The target was pyridoxamine 5-phosphate oxidase from Vibrionaceae, or possibly one domain of it.

Target sequence: MSQNLALLPPDEKQMIELDKQASYAVWQVKNGVAERGILLQQAQAQTEDSMREHFEHCVEKYSKIMGL

Starting antibody Fv: VH: EVQLVESGAEVKKPGASVKVSCKASGYTFTFDYIHWVRQAPGQRLEWMGWINPKFDRTKYSQKFQDRVTITRDTSASTAYMELSSLRSEDTAIYYCARAQLLYLFDSSGKIIFVTDYWGQGTLVTVSS VL: QSALTQPASVSGSPGQSITISCTGTSSNIGGSDDVSWFQQHPGKAPKLMLYDVSKRPSGVSSRFSGSKSGNTASLTISGLQAEDEADYYCSSSTSNGSIVFGGGTKLTVL

Here is the predicted structure of the unmutated complex.
Amino acid sequence: MSQNLALLPPDEKQMIELDKQASYAVWQVKNGVAERGILLQQAQAQTEDSMREHFEHCVEKYSKIMGL
Amino acid sequence: EVQLVESGAEVKKPGASVKVSCKASGYTFTFDYIHWVRQAPGQRLEWMGWINPKFDRTKYSQKFQDRVTITRDTSASTAYMELSSLRSEDTAIYYCARAQLLYLFDSSGKIIFVTDYWGQGTLVTVSS
Amino acid sequence: QSALTQPASVSGSPGQSITISCTGTSSNIGGSDDVSWFQQHPGKAPKLMLYDVSKRPSGVSSRFSGSKSGNTASLTISGLQAEDEADYYCSSSTSNGSIVFGGGTKLTVL
Repeated sequence: MSQNLALLPPDEKQMIELDKQASYAVWQVKNGVAERGILLQQAQAQTEDSMREHFEHCVEKYSKIMGL
Repeated sequence: EVQLVESGAEVKKPGASVKVSCKASGYTFTFDYIHWVRQAPGQRLEWMGWINPKFDRTKYSQKFQDRVTITRDTSASTAYMELSSLRSEDTAIYYCARAQLLYLFDSSGKIIFVTDYWGQGTLVTVSS
Repeated sequence: QSALTQPASVSGSPGQSITISCTGTSSNIGGSDDVSWFQQHPGKAPKLMLYDVSKRPSGVSSRFSGSKSGNTASLTISGLQAEDEADYYCSSSTSNGSIVFGGGTKLTVL
């Protein structure tokens, strides 16, 4: 599925990696592997506003899907 | 309340082109993809392509790739589908649909599109 | 592009359960769990009922369930109601992002 990430423009590749990161983080919280605080911590770790906004959007998306 | 509002019905002659618009509201337009899907009378749904509005990156169905162009205007939160060299078999309802890209970590680690909101459809009639 | 195969029609009585099949190949349904189901009433846009084989979007009744075995996905509707009378389409995607649809199944509630 993501086997062609190296062929994407760097910005789009990075946004897909943030999507994956958000999916994993929400899964960890839902399954009790991590505390909810990691969601805010990972959003705040993004140094660019556009990256943080995308990560926050993905966290909201996966939270609805996983029932968090 | 996510909403996709498409442009009005069109009547075209063979050989012409049509451009259908799809205005999105209720979410940030650049966060999700827009798919274009058509349905001829009494026929199946047929995928034409998608656009990632943030990066203006498109993917087209092999059937349509020579005749379809999908574009967007991010300042207007609007996607467009243009189909050229129209034929009578292009008579159909043309839908836009918002698609969330999901990474399914818990299902096999794959990426899928989930088309959760659809426009009302635009009837394009091609008659000689 | 290969189409997914669905029966042209199925029917059931109110309160019964029915199942609609969607058969593809190892390159789509058989190779992934990316299967969606759409309900379409006459003159209306499709409505997403299931995605990823069996997941329901918010607001979709638990009467709608899905499964997959090999190259065949199934939509099951329990407790049939008159409002369930509609056309039903399956879809699947490939890893390159292309989408294929089934031919549709007309469900009649008698």

Every structure here was computed, so every effect on binding is a prediction rather than a measurement.

## Round 1: position 57

We began with heavy-chain p.Arg57Leu, numbered sequentially along each chain, and predicted affinity fell. Arg57, in CDR-H2, had lain against the target's Glu12 and formed a salt bridge with it. Leucine still touched that glutamate but had no charge to offer, which probably explained the loss. The starting design remained the template, our best design so far.

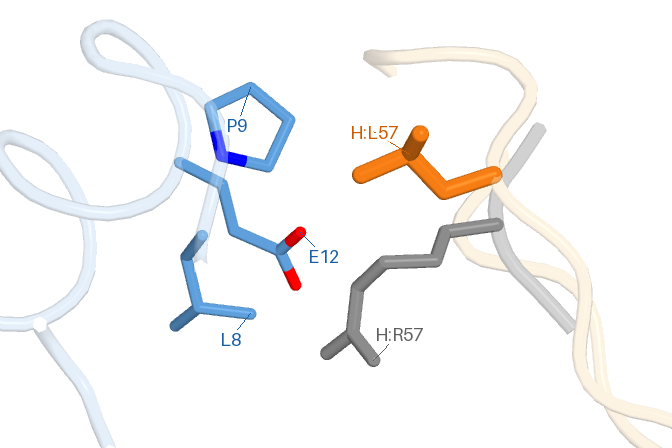
Heavy-chain p.Arg57Leu, with the old side chain in gray, the new one in orange, and target Leu8, Pro9 and Glu12 in blue. The close-ups each come from a single predicted structure, whose polar contacts are dashed; some don't hold up in repeat predictions, and the text doesn't count them.

## Round 2: position 55

Nearby, heavy-chain p.Phe55Trp came out behind in the prediction. Either ring rested on target Asp11, Glu12 and Met15. The variant even gained backbone hydrogen bonds from heavy-chain Ile111 and light-chain Gly97 to target Ser2, so the contacts did not explain the result. Phenylalanine stayed.

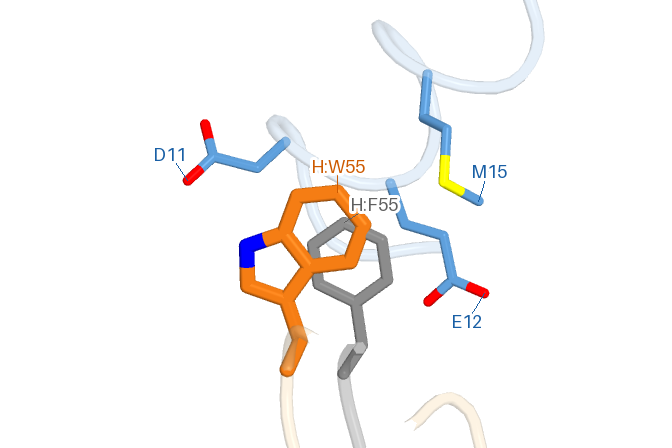
Heavy-chain p.Phe55Trp beside target Asp11, Glu12 and Met15.

## Round 3: positions 31, 102 and 93

With heavy-chain p.Phe31His/p.Leu102Ile and light-chain p.Ser93Gly together, predicted affinity rose. In CDR-H1, histidine kept phenylalanine's contact with target His57 and added a hydrogen bond, something its ring nitrogens made possible. In CDR-H3, isoleucine sat against target Lys61, Tyr62 and Ile65, as leucine had. In CDR-L3, glycine grazed target Met1, where serine had made no lasting contact.

The hydrogen bond was a tempting explanation, but no change could be credited alone. All three entered the template.

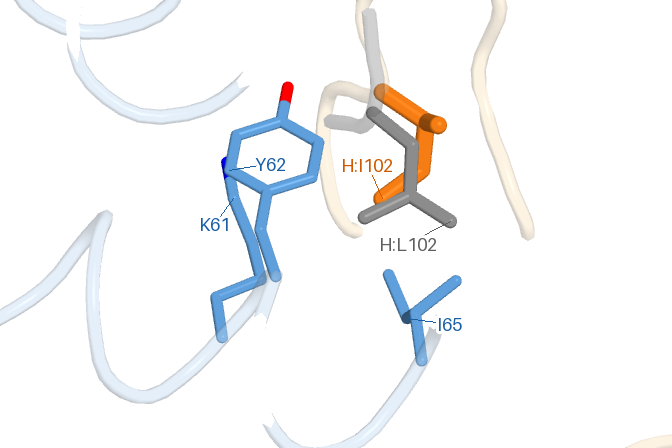
Heavy-chain p.Leu102Ile with target Lys61, Tyr62 and Ile65.

## Round 4: position 33

Heavy-chain p.Tyr33Leu came out far behind in the prediction. This CDR-H1 tyrosine had only brushed target Glu12, yet with leucine there, the antibody could not be placed on the target with confidence. So light a contact hardly explained that. Perhaps the ring supported the surrounding loops; in any case, it was retained.

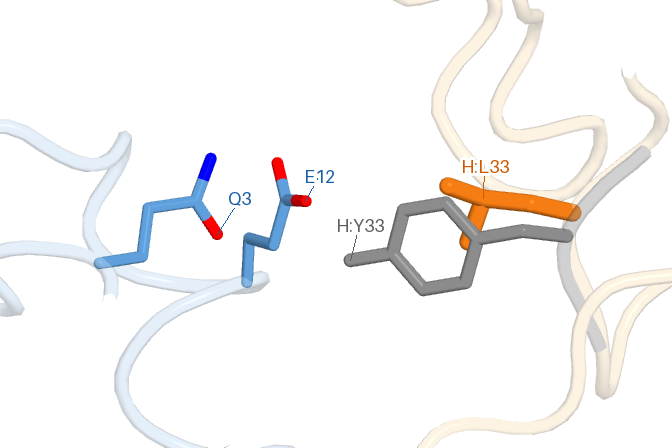
Heavy-chain p.Tyr33Leu near target Gln3 and Glu12.

## Round 5: position 55

Predicted affinity fell sharply with heavy-chain p.Phe55Gly. Phenylalanine had covered target Asp11, Glu12 and Met15, and the glycine variant gave no reliable binding arrangement. Removing the ring presumably took away a surface suited to methionine and to the carbon stems of the acids, and glycine may also have loosened CDR-H2. The template stood.

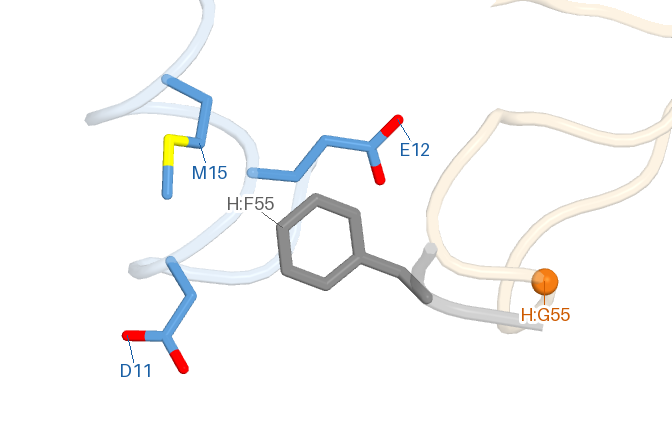
Heavy-chain p.Phe55Gly, laid onto the template's pose, with target Asp11, Glu12 and Met15.

## Round 6: positions 100, 105 and 98

Heavy-chain p.Gln100Ile/p.Phe105Tyr, combined with light-chain p.Ser98Ala, came out behind in the prediction. In CDR-H3, Gln100 had leaned on target Lys61, whereas isoleucine only skimmed Lys61 and Ile65. Tyr105 met target Tyr24 and Trp27 as phenylalanine had. Light-chain Ala98 just reached target Met1, where serine had lacked a regular partner.

Elsewhere, heavy-chain Arg57 lost target Leu8, and heavy-chain Ile102 lost target Lys61 and Tyr62. That thinner packing may have mattered, though it could not be traced to one change. None was kept.

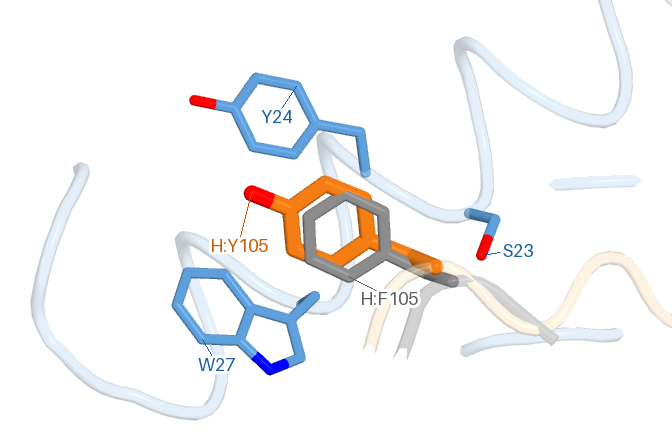
Heavy-chain p.Phe105Tyr beside target Ser23, Tyr24 and Trp27.

## Round 7: position 32

Next came heavy-chain p.Asp32Gln in CDR-H1, and predicted affinity fell steeply. Aspartate had scarcely touched target His57; glutamine hydrogen-bonded to it, and heavy-chain Ile111 picked up target Ile16. However, heavy-chain Arg57 again parted from target Leu8, and heavy-chain Ile102 from target Lys61 and Tyr62. The new bond seemed to come at the price of packing elsewhere, and Asp32 stayed.

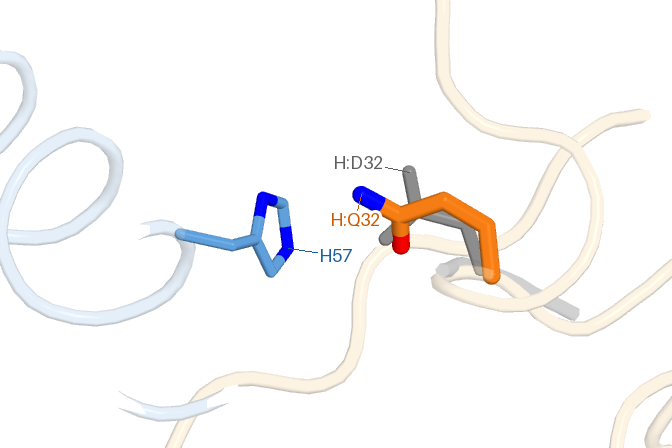
Heavy-chain p.Asp32Gln next to target His57.

## Round 8: positions 105 and 106

The CDR-H3 pair, heavy-chain p.Phe105Val/p.Asp106Glu, came out ahead in the prediction. Valine preserved the contacts with target Tyr24 and Trp27 using much less bulk. Asp106 had found no consistent partner, but glutamate lay against target Trp27 and hydrogen-bonded to it, plausibly because its extra methylene gave it the reach. This round could not separate the two changes, and both joined the template.

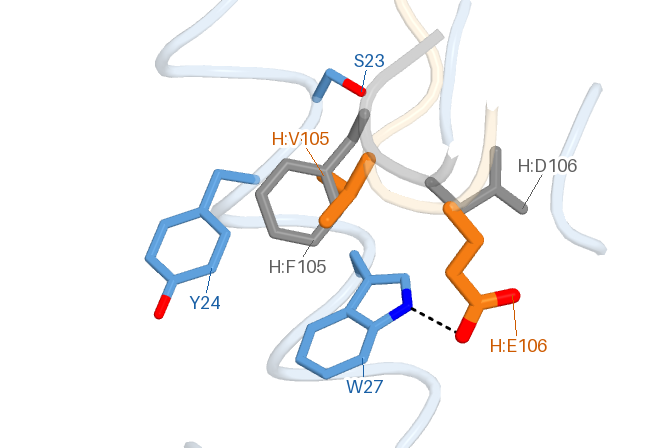
Heavy-chain p.Phe105Val/p.Asp106Glu with target Ser23, Tyr24 and Trp27.

## Round 9: position 100

After heavy-chain p.Gln100Asp, predicted affinity fell. You might have expected an acid to suit target Lys61, against which glutamine had rested. But aspartate made no stable target contact, perhaps because it was too short. An opposite charge nearby did not guarantee a salt bridge, and glutamine remained.

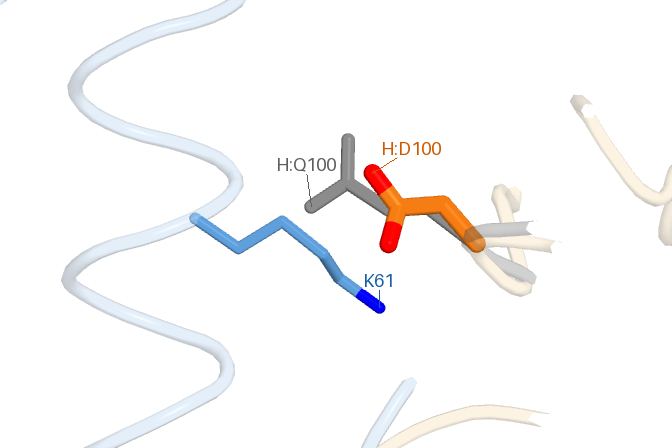
Heavy-chain p.Gln100Asp near target Lys61.

## Round 10: position 104

Heavy-chain p.Leu104Trp put the design far behind in the prediction. The CDR-H3 leucine had nestled against target Tyr62, while tryptophan met target Ile65 instead. The large indole probably could not fit where leucine had, and the change was dropped.

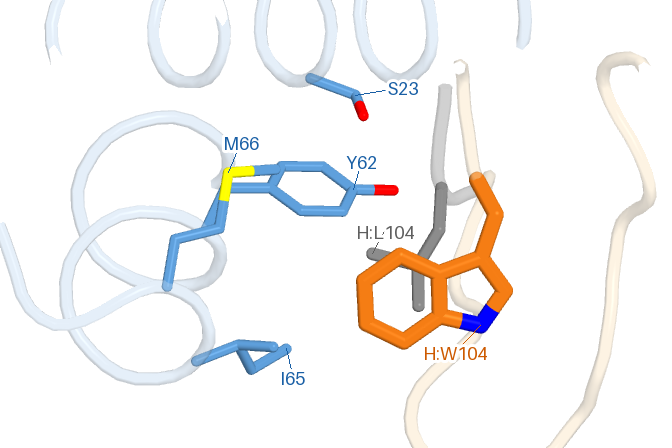
Heavy-chain p.Leu104Trp among target Ser23, Tyr62, Ile65 and Met66.

## Round 11: position 106

With heavy-chain p.Glu106Asn, predicted affinity fell. Glutamate's hydrogen bond and packing with target Trp27 gave way to a glancing touch. Asparagine, like the original aspartate, was a carbon shorter, which supported the idea that reach mattered, although the lost charge could also have contributed. The template kept Glu106.

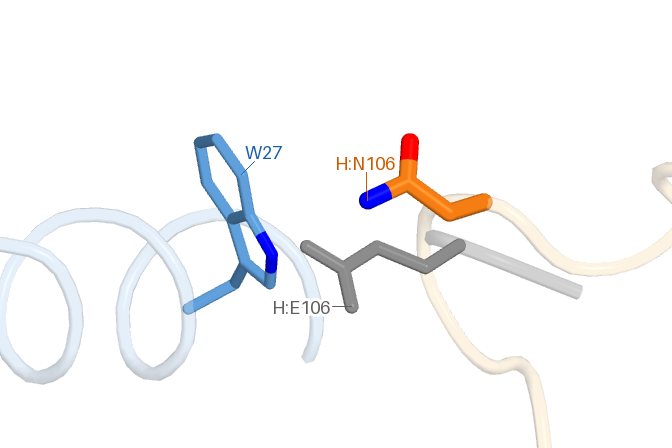
Heavy-chain p.Glu106Asn beside target Trp27.

## Round 12: positions 100 and 103

Heavy-chain p.Gln100Asp/p.Tyr103Ile came out a long way behind in the prediction. Asp100 retained only a trace of glutamine's contact with target Lys61. At CDR-H3 position 103, isoleucine kept tyrosine's contact with target Lys20 and its backbone hydrogen bonds to target Ser23 and Tyr62, and also reached target Asp19.

Further along, heavy-chain Val105 and Glu106 both let go of target Trp27, hydrogen bond included. That might explain why the pair fared worse than p.Gln100Asp alone. The template was unchanged.

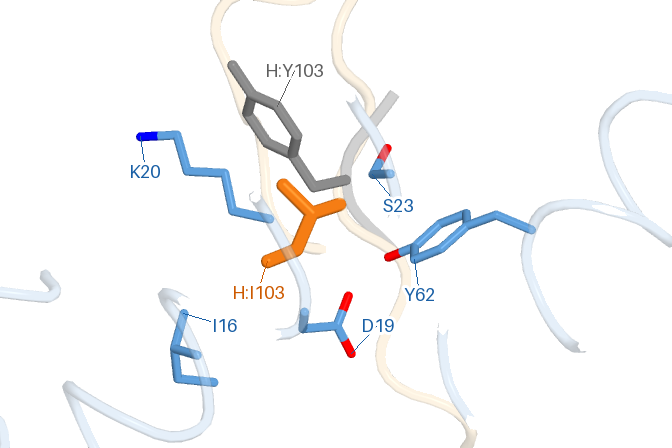
Heavy-chain p.Tyr103Ile with target Ile16, Asp19, Lys20, Ser23 and Tyr62.

## Round 13: position 113

Heavy-chain p.Phe113Leu followed, and predicted affinity rose. This CDR-H3 position touched target Met1 before and after, while heavy-chain Lys54 lost its contact with target Met15. A smaller hydrophobic side chain may have fitted Met1 more comfortably, but the contacts gave no clear reason for the gain. Leu113 was carried forward.

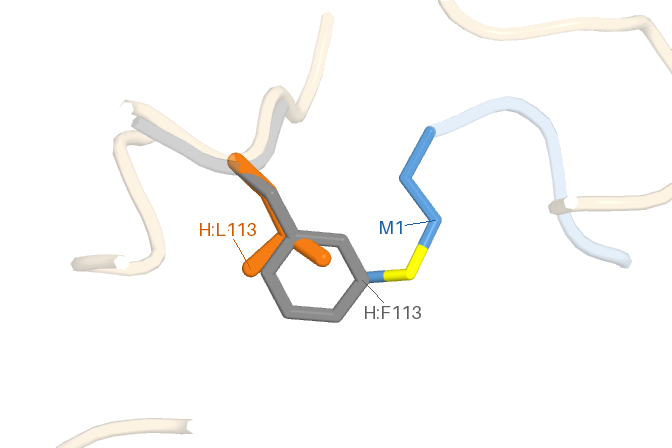
Heavy-chain p.Phe113Leu next to target Met1.

## Round 14: position 103

On its own, heavy-chain p.Tyr103Ile came out ahead in the prediction and entered the template. Tyrosine had rested on target Lys20 and Ser23; isoleucine rested on Asp19 and Lys20, and the backbone hydrogen bonds to target Ser23 and Tyr62 survived. A compact, branched side chain perhaps suited this helix face better.

Compared with round 12, this design had heavy-chain Gln100 and Leu113, and it held on to target Trp27. The same change evidently could fare differently in different company.

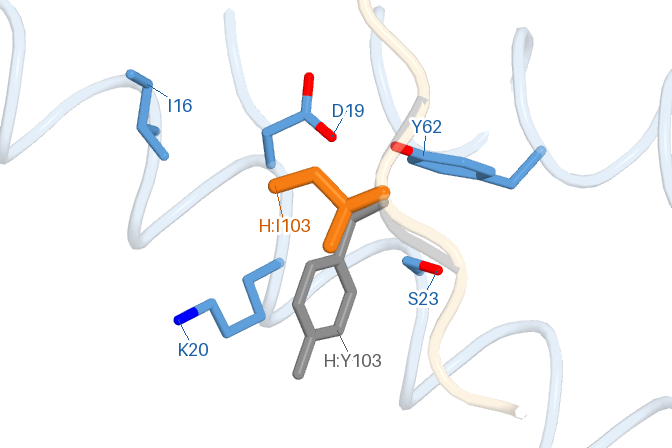
Heavy-chain p.Tyr103Ile beside target Ile16, Asp19, Lys20, Ser23 and Tyr62.

## Round 15: position 105

When heavy-chain p.Val105Phe restored the original ring, predicted affinity fell. In this template valine had touched target Ser23, Tyr24 and Trp27, whereas phenylalanine missed Ser23. This isolated one change from round 8 and suggested that valine helped in itself, possibly by sitting closer to the helix. Valine stayed.

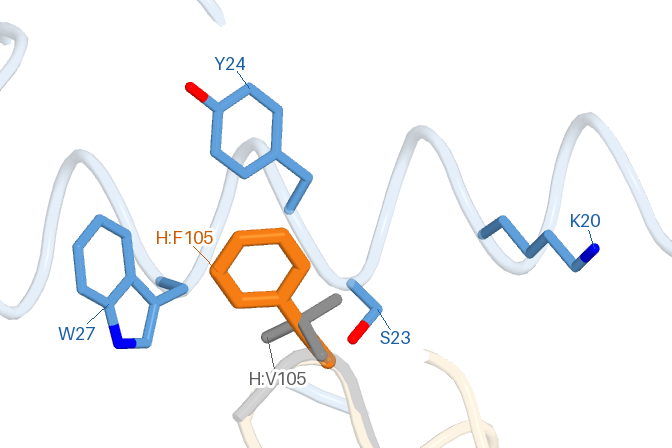
Heavy-chain p.Val105Phe with target Lys20, Ser23, Tyr24 and Trp27.

## Round 16: positions 31, 103 and 106

The triple reversion, heavy-chain p.His31Phe/p.Ile103Tyr/p.Glu106Asp, came out behind in the prediction. Phe31 spread across target Glu53, His54 and His57 but lacked the hydrogen bond to His57. Tyr103 traded packing with target Asp19 for Ser23, keeping its backbone bonds, and Asp106 lost target Trp27. Heavy-chain Leu101 gained target Ile16.

The added packing apparently did not make up for what was lost, though the blame could not be divided. No reversion was adopted.

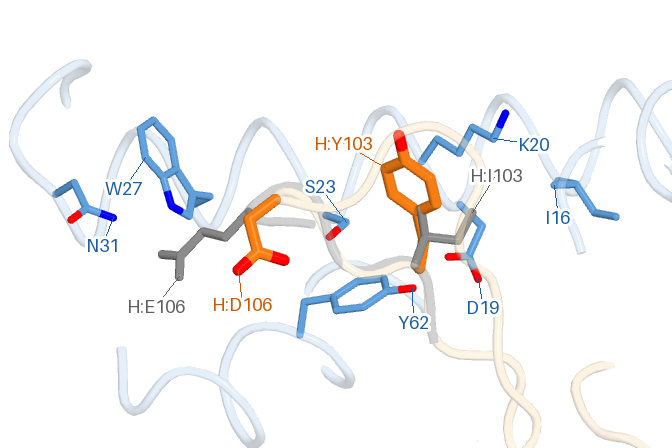
Heavy-chain p.Ile103Tyr/p.Glu106Asp with target residues including Asp19, Lys20, Ser23, Trp27 and Tyr62.

## Round 17: position 98

Light-chain p.Ser98Ala came out about level in the prediction. Neither residue at this CDR-L3 position engaged the target consistently, so the hydroxyl seemed to matter little. That pointed toward the heavy-chain changes as the trouble in round 6, albeit on a different template. Serine was left in place.

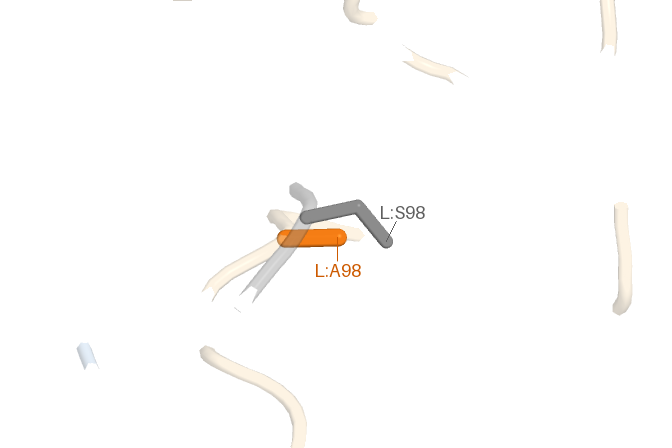
Light-chain p.Ser98Ala, with no target residue near enough to draw.

## The resulting design

The best design overall was the template from round 14, which came out far ahead of the start in the prediction and had a confidently modelled interface. It carried heavy-chain p.Phe31His/p.Leu102Ile/p.Tyr103Ile/p.Phe105Val/p.Asp106Glu/p.Phe113Leu and light-chain p.Ser93Gly.

Final sequence: VH: EVQLVESGAEVKKPGASVKVSCKASGYTFTHDYIHWVRQAPGQRLEWMGWINPKFDRTKYSQKFQDRVTITRDTSASTAYMELSSLRSEDTAIYYCARAQLIILVESSGKIILVTDYWGQGTLVTVSS VL: QSALTQPASVSGSPGQSITISCTGTSSNIGGSDDVSWFQQHPGKAPKLMLYDVSKRPSGVSSRFSGSKSGNTASLTISGLQAEDEADYYCSSGTSNGSIVFGGGTKLTVL

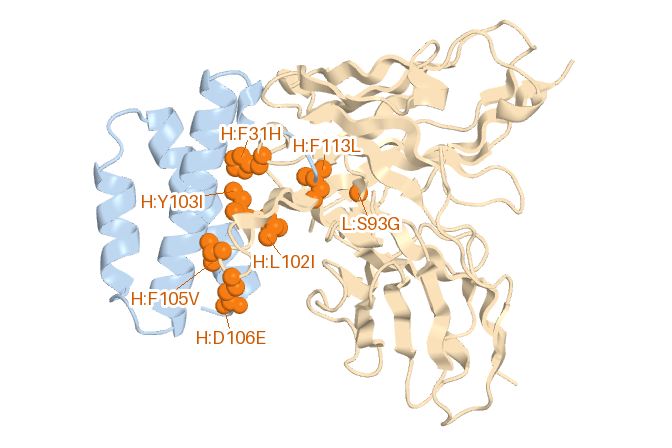
The whole final complex, with the target in pale blue, the antibody in pale orange, and side chains that differ from the start as orange spheres.

So what did this target want? The predictions favored an interface carried by heavy-chain loops, with compact hydrophobic side chains in CDR-H3: Ile102 against target Lys61, Tyr62 and Ile65, Ile103 against target Asp19 and Lys20, Val105 against target Ser23, Tyr24 and Trp27, and Leu113 against target Met1. Heavy-chain Leu101, Ile103 and Ile111 added backbone hydrogen bonds, and Glu106 had the length to bond with target Trp27.

In the other heavy-chain loops, the predictions favored a positive Arg57 paired with target Glu12, which Asn52 also hydrogen-bonded, and a phenyl ring at 55 over target Asp11, Glu12 and Met15. They kept Tyr33 aromatic, and it ended up alongside Trp50 on target Met1. Heavy-chain His31 offered target His57 a polar ring, though it was never tested alone.

Among heavy-chain changes, the predictions argued against removing the rings at 33 and 55, putting tryptophan at 55 or 104, losing the charge at 57, shortening 100 or 106, and placing glutamine at 32, where a new hydrogen bond came with lost packing elsewhere.